The target is the multifunctional fatty acid oxidation complex subunit alpha from Enterobacteriaceae, possibly just one domain of it.

Target sequence: MLYKGDTLYLDWLEDGIAELVFDAPGSVNKLDTATVASLGEAIGVLEQQSDLKGLLLRSNKSSLYRRC

Starting nanobody, numbered sequentially along the chain: QVQLQESGGGLVAAGGSLRLSCAASGNVSSINSYGWYRQAPGKERELVASIASIGTTYYADSVKGRFTISRDNAKNTVYLAMASLKPEDTAVYYCAARIFIPLDGDIILFRVIDYWGQGTQVTVSS

Predicted structure:
Amino acid sequence: MLYKGDTLYLDWLEDGIAELVFDAPGSVNKLDTATVASLGEAIGVLEQQSDLKGLLLRSNKSSLYRRC
Amino acid sequence: QVQLQESGGGLVAAGGSLRLSCAASGNVSSINSYGWYRQAPGKERELVASIASIGTTYYADSVKGRFTISRDNAKNTVYLAMASLKPEDTAVYYCAARIFIPLDGDIILFRVIDYWGQGTQVTVSS
């Protein structure tokens, strides 16, 4: 696990390929203040990975996010 | 298709200051972040500072408060202002640019490409 927040996480799928998963509690993902802060932290972790070759954005919901 | 050219390295006394520059050319509108890395003899290359297109910055703990990364979008140039320099800051400093490329028109999967400059030597004398 590269980063674990309350509403998203970042982890390796395979060598050089990371996934960023929006996984908020409840039925939808929201781009709220907490999620924006967690996204900033996850981006910082990605910047430190000099071997990063690919990135997958994913959601555990039927859509990636909805407007707050 | 991105070229990076560093400048501003040199010899400086401990406690002194330097400003490194990294001029980007080519497909510069596609760059998602810039980073400054350094590599001292016999050590692995380490990230010193980075700046993303969304404005987020990162600094390694060893340089916080002494180094500042910034960019001038009009000149497609990234700077590393280094102050209060120490002998342990002696290294070759590299500029890097990171690009995320969508695969197959799918905006949820990206290939990551890093471009590197040739490096500029910074030597801090005691």

All structures and binding effects here are computational predictions, not measurements.

The first round makes the replacement I108N in the binder's CDR3, where I108 forms a backbone-to-backbone hydrogen bond with target L57. What is the effect on affinity?

Prediction: Affinity increases. N108 keeps the same bond, so the contacts do not explain the gain; a polar side chain may suit an exposed position. This variant becomes the current lead.

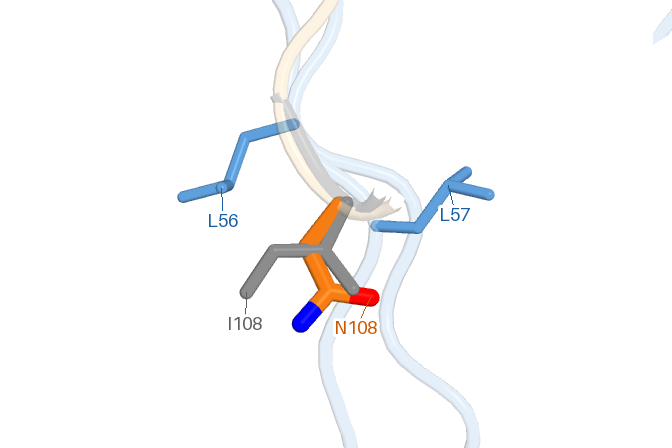
I108N beside target L56 and L57, with the old side chain gray, the new one orange and target residues blue. Throughout, dashed lines are the polar contacts of just the one model drawn; the discussion ignores those that don't recur across predictions.

In CDR3, F100 rests against target L55, and I107 grazes target L57. Would a variant with F100Y and I107L bind better or worse than the current lead?

Prediction: Better, and both replacements carry forward. Y100 stays against L55 and adds a hydrogen bond to target E47, while L107 still only brushes L57. The new hydroxyl may help, but neither replacement is tested alone.

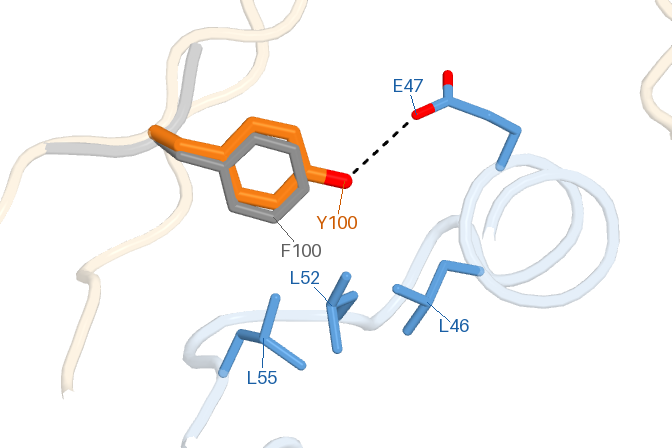
F100Y with target L46, E47, L52 and L55.

The binder's R111, also in CDR3, makes only slight contact with target K53. Does R111W strengthen, weaken or preserve binding?

Prediction: Weakens it, by this estimate. W111 skims target I17, K53 and G54 without settling against them. The ring apparently offers too little to make up for arginine's charge or flexibility.

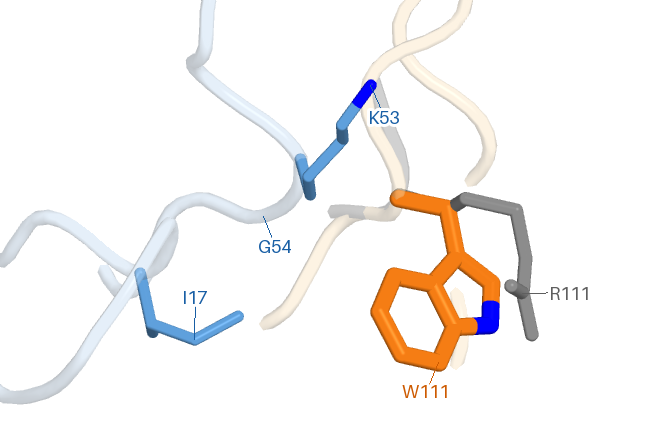
R111W with target I17, K53 and G54.

Binder F110 shares backbone hydrogen bonding with target L55 and lies against L57. Which direction does binding move with F110H?

Prediction: Sharply downward. H110 retains these contacts, but the pose shifts and the binder's framework L47 loses touch with target E47. A smaller, more polar ring is probably a poor partner for the leucine.

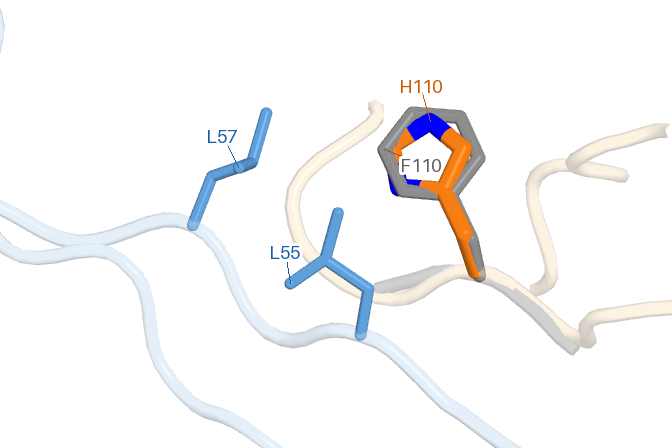
F110H with target L55 and L57.

Binder V112 nestles against target L52, K53 and G54, with a backbone-to-backbone hydrogen bond to K53. Would V112L likely compromise the binder's hold?

Prediction: Yes, it likely would. L112 keeps those contacts and binder Y58 gains one with target G44, but binder R98 comes away from target L52. The longer side chain may crowd this corner.

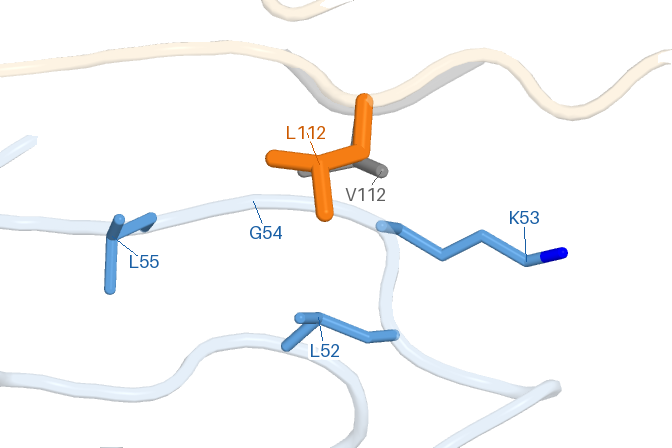
V112L with target L52, K53, G54 and L55.

From CDR3, R98 hydrogen-bonds to the backbone of target L46 and Q49 and leans on L52. How does R98S affect affinity?

Prediction: Affinity decreases greatly, and the variant cannot be placed reliably on the target. Serine is presumably too short to reach the backbone oxygens where the target's helix ends, which suit arginine's hydrogen-bond donors well.

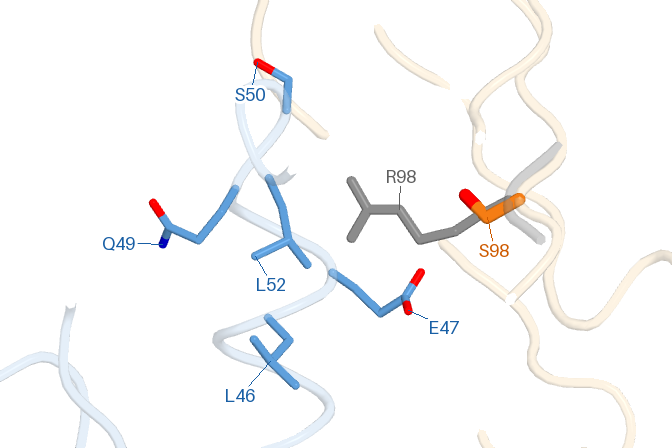
R98S laid onto the current lead's pose, with target L46, E47, Q49, S50 and L52.

This round returns to binder R111 and its light touch on target K53. Would the R111D variant bind better or worse?

Prediction: Far worse, with no dependable binding pose. An acid near a lysine might look attractive, and the sparse contacts do not explain the loss. Together with R111W, the result suggests that positive charge or a long, flexible side chain matters here.

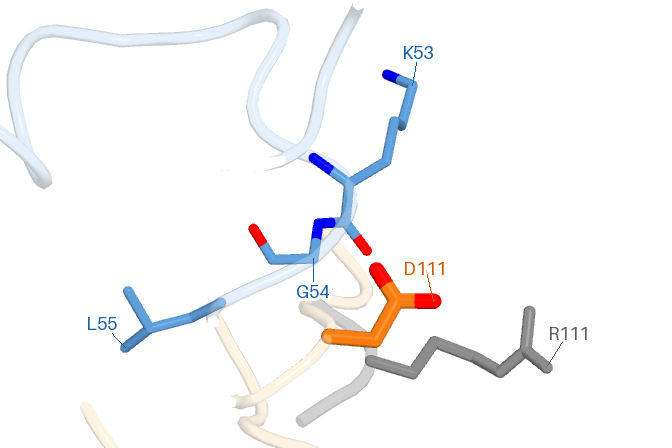
R111D laid onto the current lead's pose, with target K53, G54 and L55.

Binder S50, in CDR2, sits at the edge of contact with target E47, while R98 engages target L46, Q49 and L52. Do S50Y and R98T together strengthen, weaken or preserve binding?

Prediction: They weaken it severely, leaving the pose uncertain. Given R98S, losing the arginine could be explanation enough, so the effect of Y50 remains unknown.

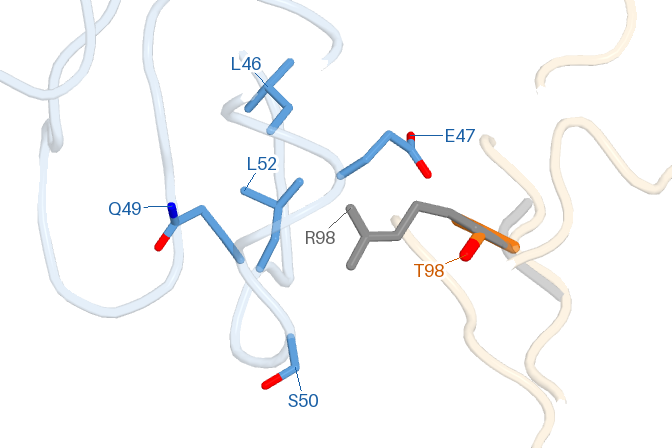
R98T laid onto the current lead's pose, with target L46, E47, Q49, S50 and L52.

A52, in the binder's CDR2, has no consistent contact with the target. Which way does binding move with A52V?

Prediction: Upward, making this the current lead. V52 reaches target E47, and binder S50 now presses against that glutamate and hydrogen-bonds to it. Binder Y58 leaves target Q48 and bonds to the backbone of G40, while Y100 gives up its bond to E47. The modest extra bulk seems to seat CDR2 more snugly on the helix.

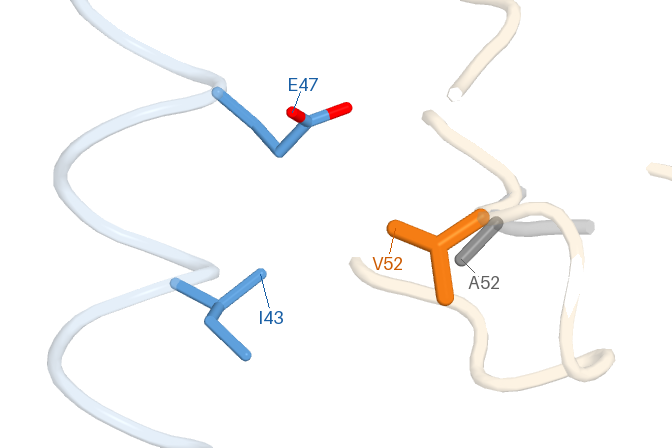
A52V with target I43 and E47.

Binder L109 lies against target L56, and F110 contacts L57 and the backbone of L55. Would L109T with F110H likely compromise the hold?

Prediction: Yes, badly, and no trustworthy pose emerges. Both replacements bring polar groups to a run of leucines. F110H was already very costly alone, so the share due to T109 is unclear.

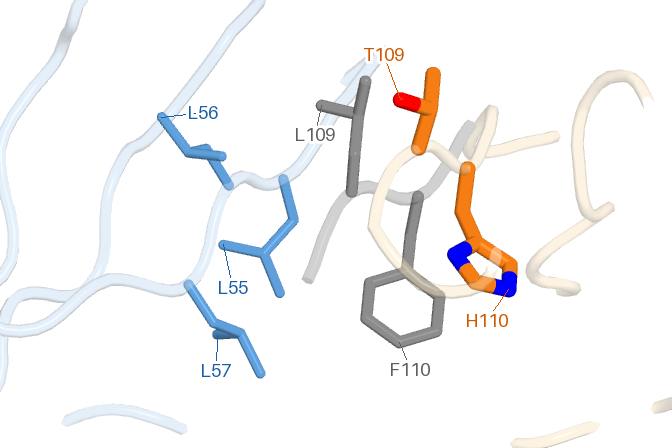
L109T and F110H laid onto the current lead's pose, with target L55, L56 and L57.

In CDR2, Y58 now covers target G40, I43, G44 and E47 and hydrogen-bonds to the G40 backbone. What does Y58K do to affinity?

Prediction: Affinity falls steeply. K58 forms a salt bridge with target E41, but of the old contacts keeps only G44. The binder's framework also loosens, with L47 leaving target E47 and W116 leaving target S50. A charge pair apparently cannot replace a flat ring on the surface that the helix's glycines leave open.

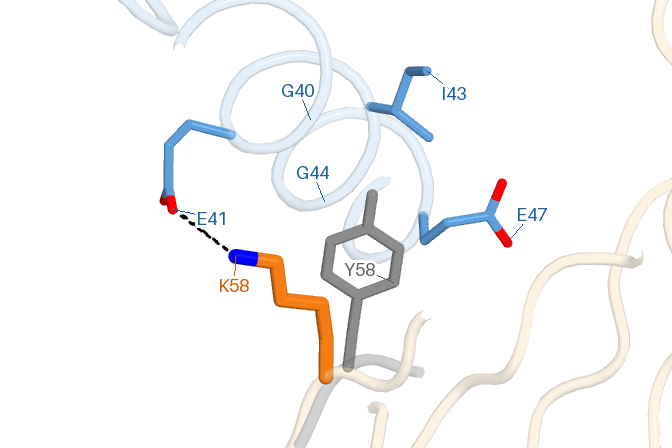
Y58K with target G40, E41, I43, G44 and E47.

S33, in the binder's CDR1, hydrogen-bonds to target E47. Would the S33I variant bind better or worse than the current lead?

Prediction: Much worse. I33 touches E47 but cannot hydrogen-bond to it with its side chain. Binder S50 loses its close fit against E47, and Y58 lets go of target G40. Both the missing hydroxyl and the added bulk probably contribute.

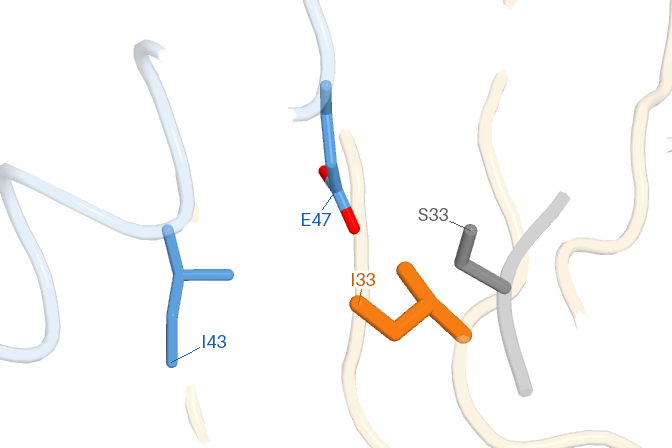
S33I with target I43 and E47.

Binder T56, in CDR2, makes no lasting target contact, and N108 bonds backbone to backbone with target L57. Do T56V and N108L together strengthen, weaken or preserve binding?

Prediction: They weaken it. V56 stays clear of the target and L108 keeps the backbone bond. Binder Y58 trades target G40 for Q48, and binder S50 loses its hydrogen bond to E47. A hydrophobic residue at 108 may undo the first round's gain, though the two effects cannot be separated.

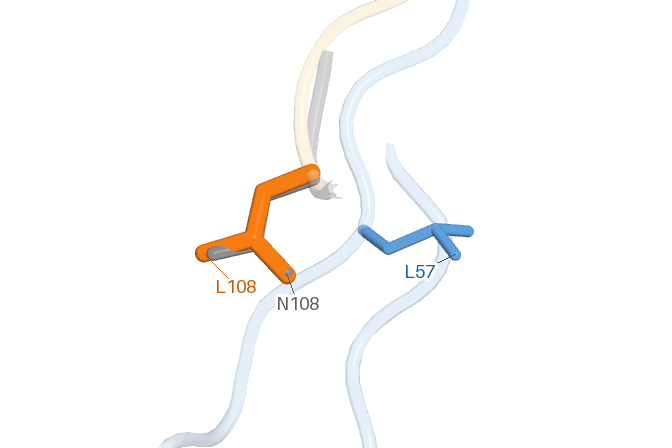
N108L with target L57.

Binder R111 now brushes both K53 and G54 of the target. In which direction does R111Y move binding?

Prediction: Downward. Y111 grazes only K53, and binder S50 no longer hydrogen-bonds to target E47. As with tryptophan and aspartate, removing arginine costs more than its contacts would suggest, perhaps because it supports the loop's shape or the binder's charge balance.

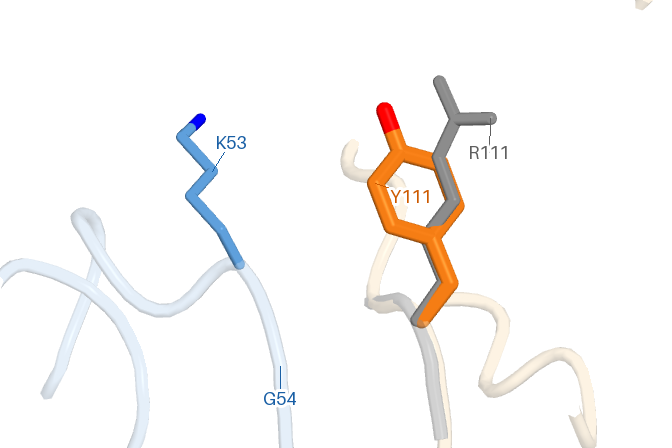
R111Y with target K53 and G54.

Binder L109 rests on target L56. Would L109V likely compromise the binder's hold?

Prediction: Unlikely; the hold probably stays about the same. V109 still meets L56, so a smaller hydrophobic side chain seems sufficient. The current lead keeps its leucine.

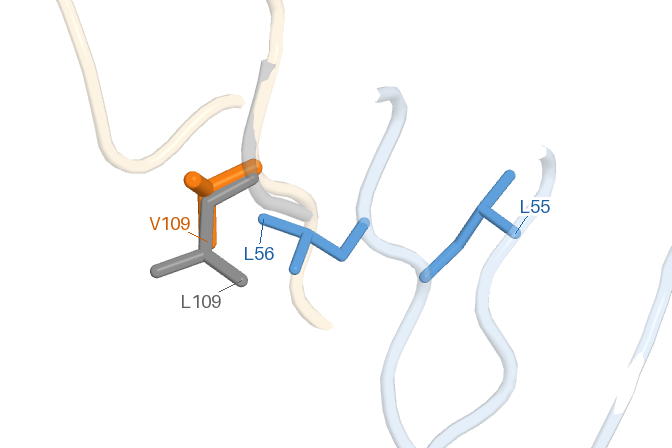
L109V with target L55 and L56.

Binder S33 hydrogen-bonds to target E47, and N108 to the backbone of target L57. What is the effect of S33T with N108T on affinity?

Prediction: Affinity decreases. Both bonds survive and T33 fits more closely against E47, but binder S50 loses its hydrogen bond to that residue. The extra methyl at 33 may disturb a tight cluster, although T108 could equally be responsible.

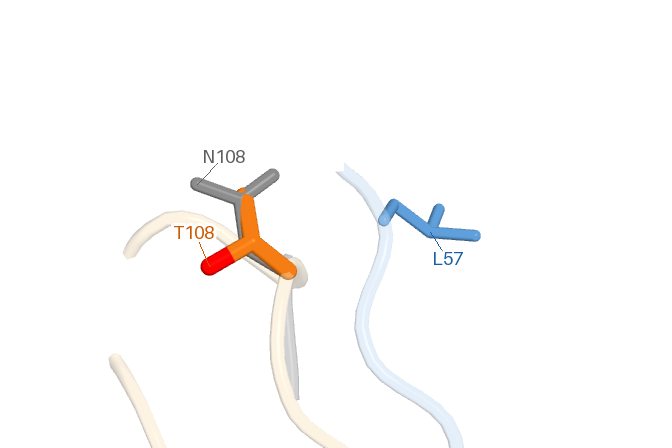
N108T with target L57.

Binder V112 sits against target L52, K53 and G54 and bonds to the K53 backbone. Would the V112K variant bind better or worse?

Prediction: Far worse. K112 keeps the K53 bond and adds one to the L52 backbone, but loses G54. Binder R98 parts from target L52, binder W116 parts from target S50, and binder S50 drops its bond to E47. As with leucine, a longer side chain seems to displace its neighbors, and a positive charge near R98 may add to the cost.

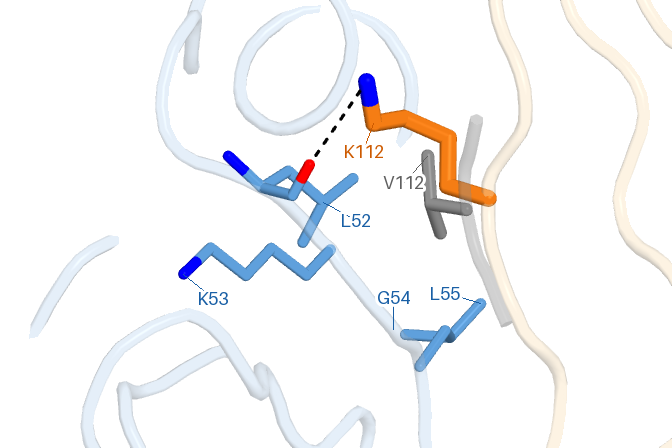
V112K with target L52, K53, G54 and L55.

Binder Y100 lies against target L55. Does Y100K strengthen, weaken or preserve binding?

Prediction: Weakens it greatly, and the variant finds no convincing pose. Phenylalanine and tyrosine both cover L55, which suggests that the site favors a broad ring over a slender, charged chain.

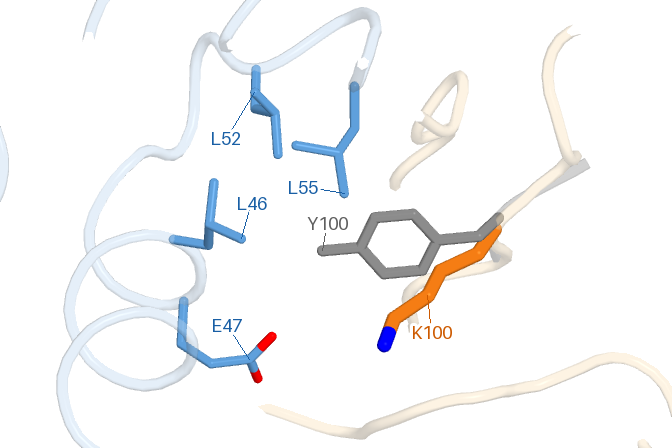
Y100K laid onto the current lead's pose, with target L46, E47, L52 and L55.

The best design overall carries A52V, F100Y, I107L and I108N. It has a confidently modelled interface and is predicted to bind far better than the starting nanobody.

Final sequence: QVQLQESGGGLVAAGGSLRLSCAASGNVSSINSYGWYRQAPGKERELVASIVSIGTTYYADSVKGRFTISRDNAKNTVYLAMASLKPEDTAVYYCAARIYIPLDGDLNLFRVIDYWGQGTQVTVSS

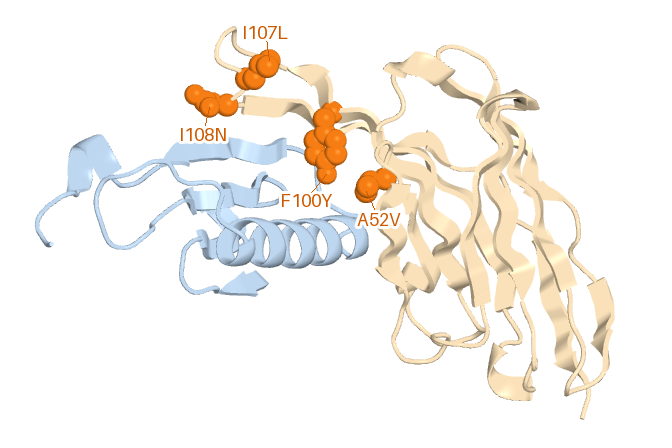
The final complex, with the target pale blue, the binder pale orange and the side chains that differ from the start as orange spheres.

The predictions favor a binder that holds both the target's helix and its nearby strand. On the helix, target E47 is the hub. It is served by small hydroxyl side chains at binder S33 and S50 and a compact hydrophobic one at V52, with framework L47 alongside and Y37 bonding to its backbone. Binder Y58 supplies a flat ring over target G40 and G44, and R98 supplies the reach to bond with the backbone of target L46 and Q49.

Along the strand, CDR3 pairs backbone to backbone through positions 108, 110 and 112. The predictions favor aromatic rings at 100 and 110, leucine or valine at 109, valine at 112, asparagine at 108 and arginine at 111, despite how little that arginine touches. They disfavor shortening R98, lengthening V112, putting a bulky hydrophobic residue at 33, and exchanging the rings at 58, 100 or 110 for charged or more polar side chains, even when a new salt bridge forms.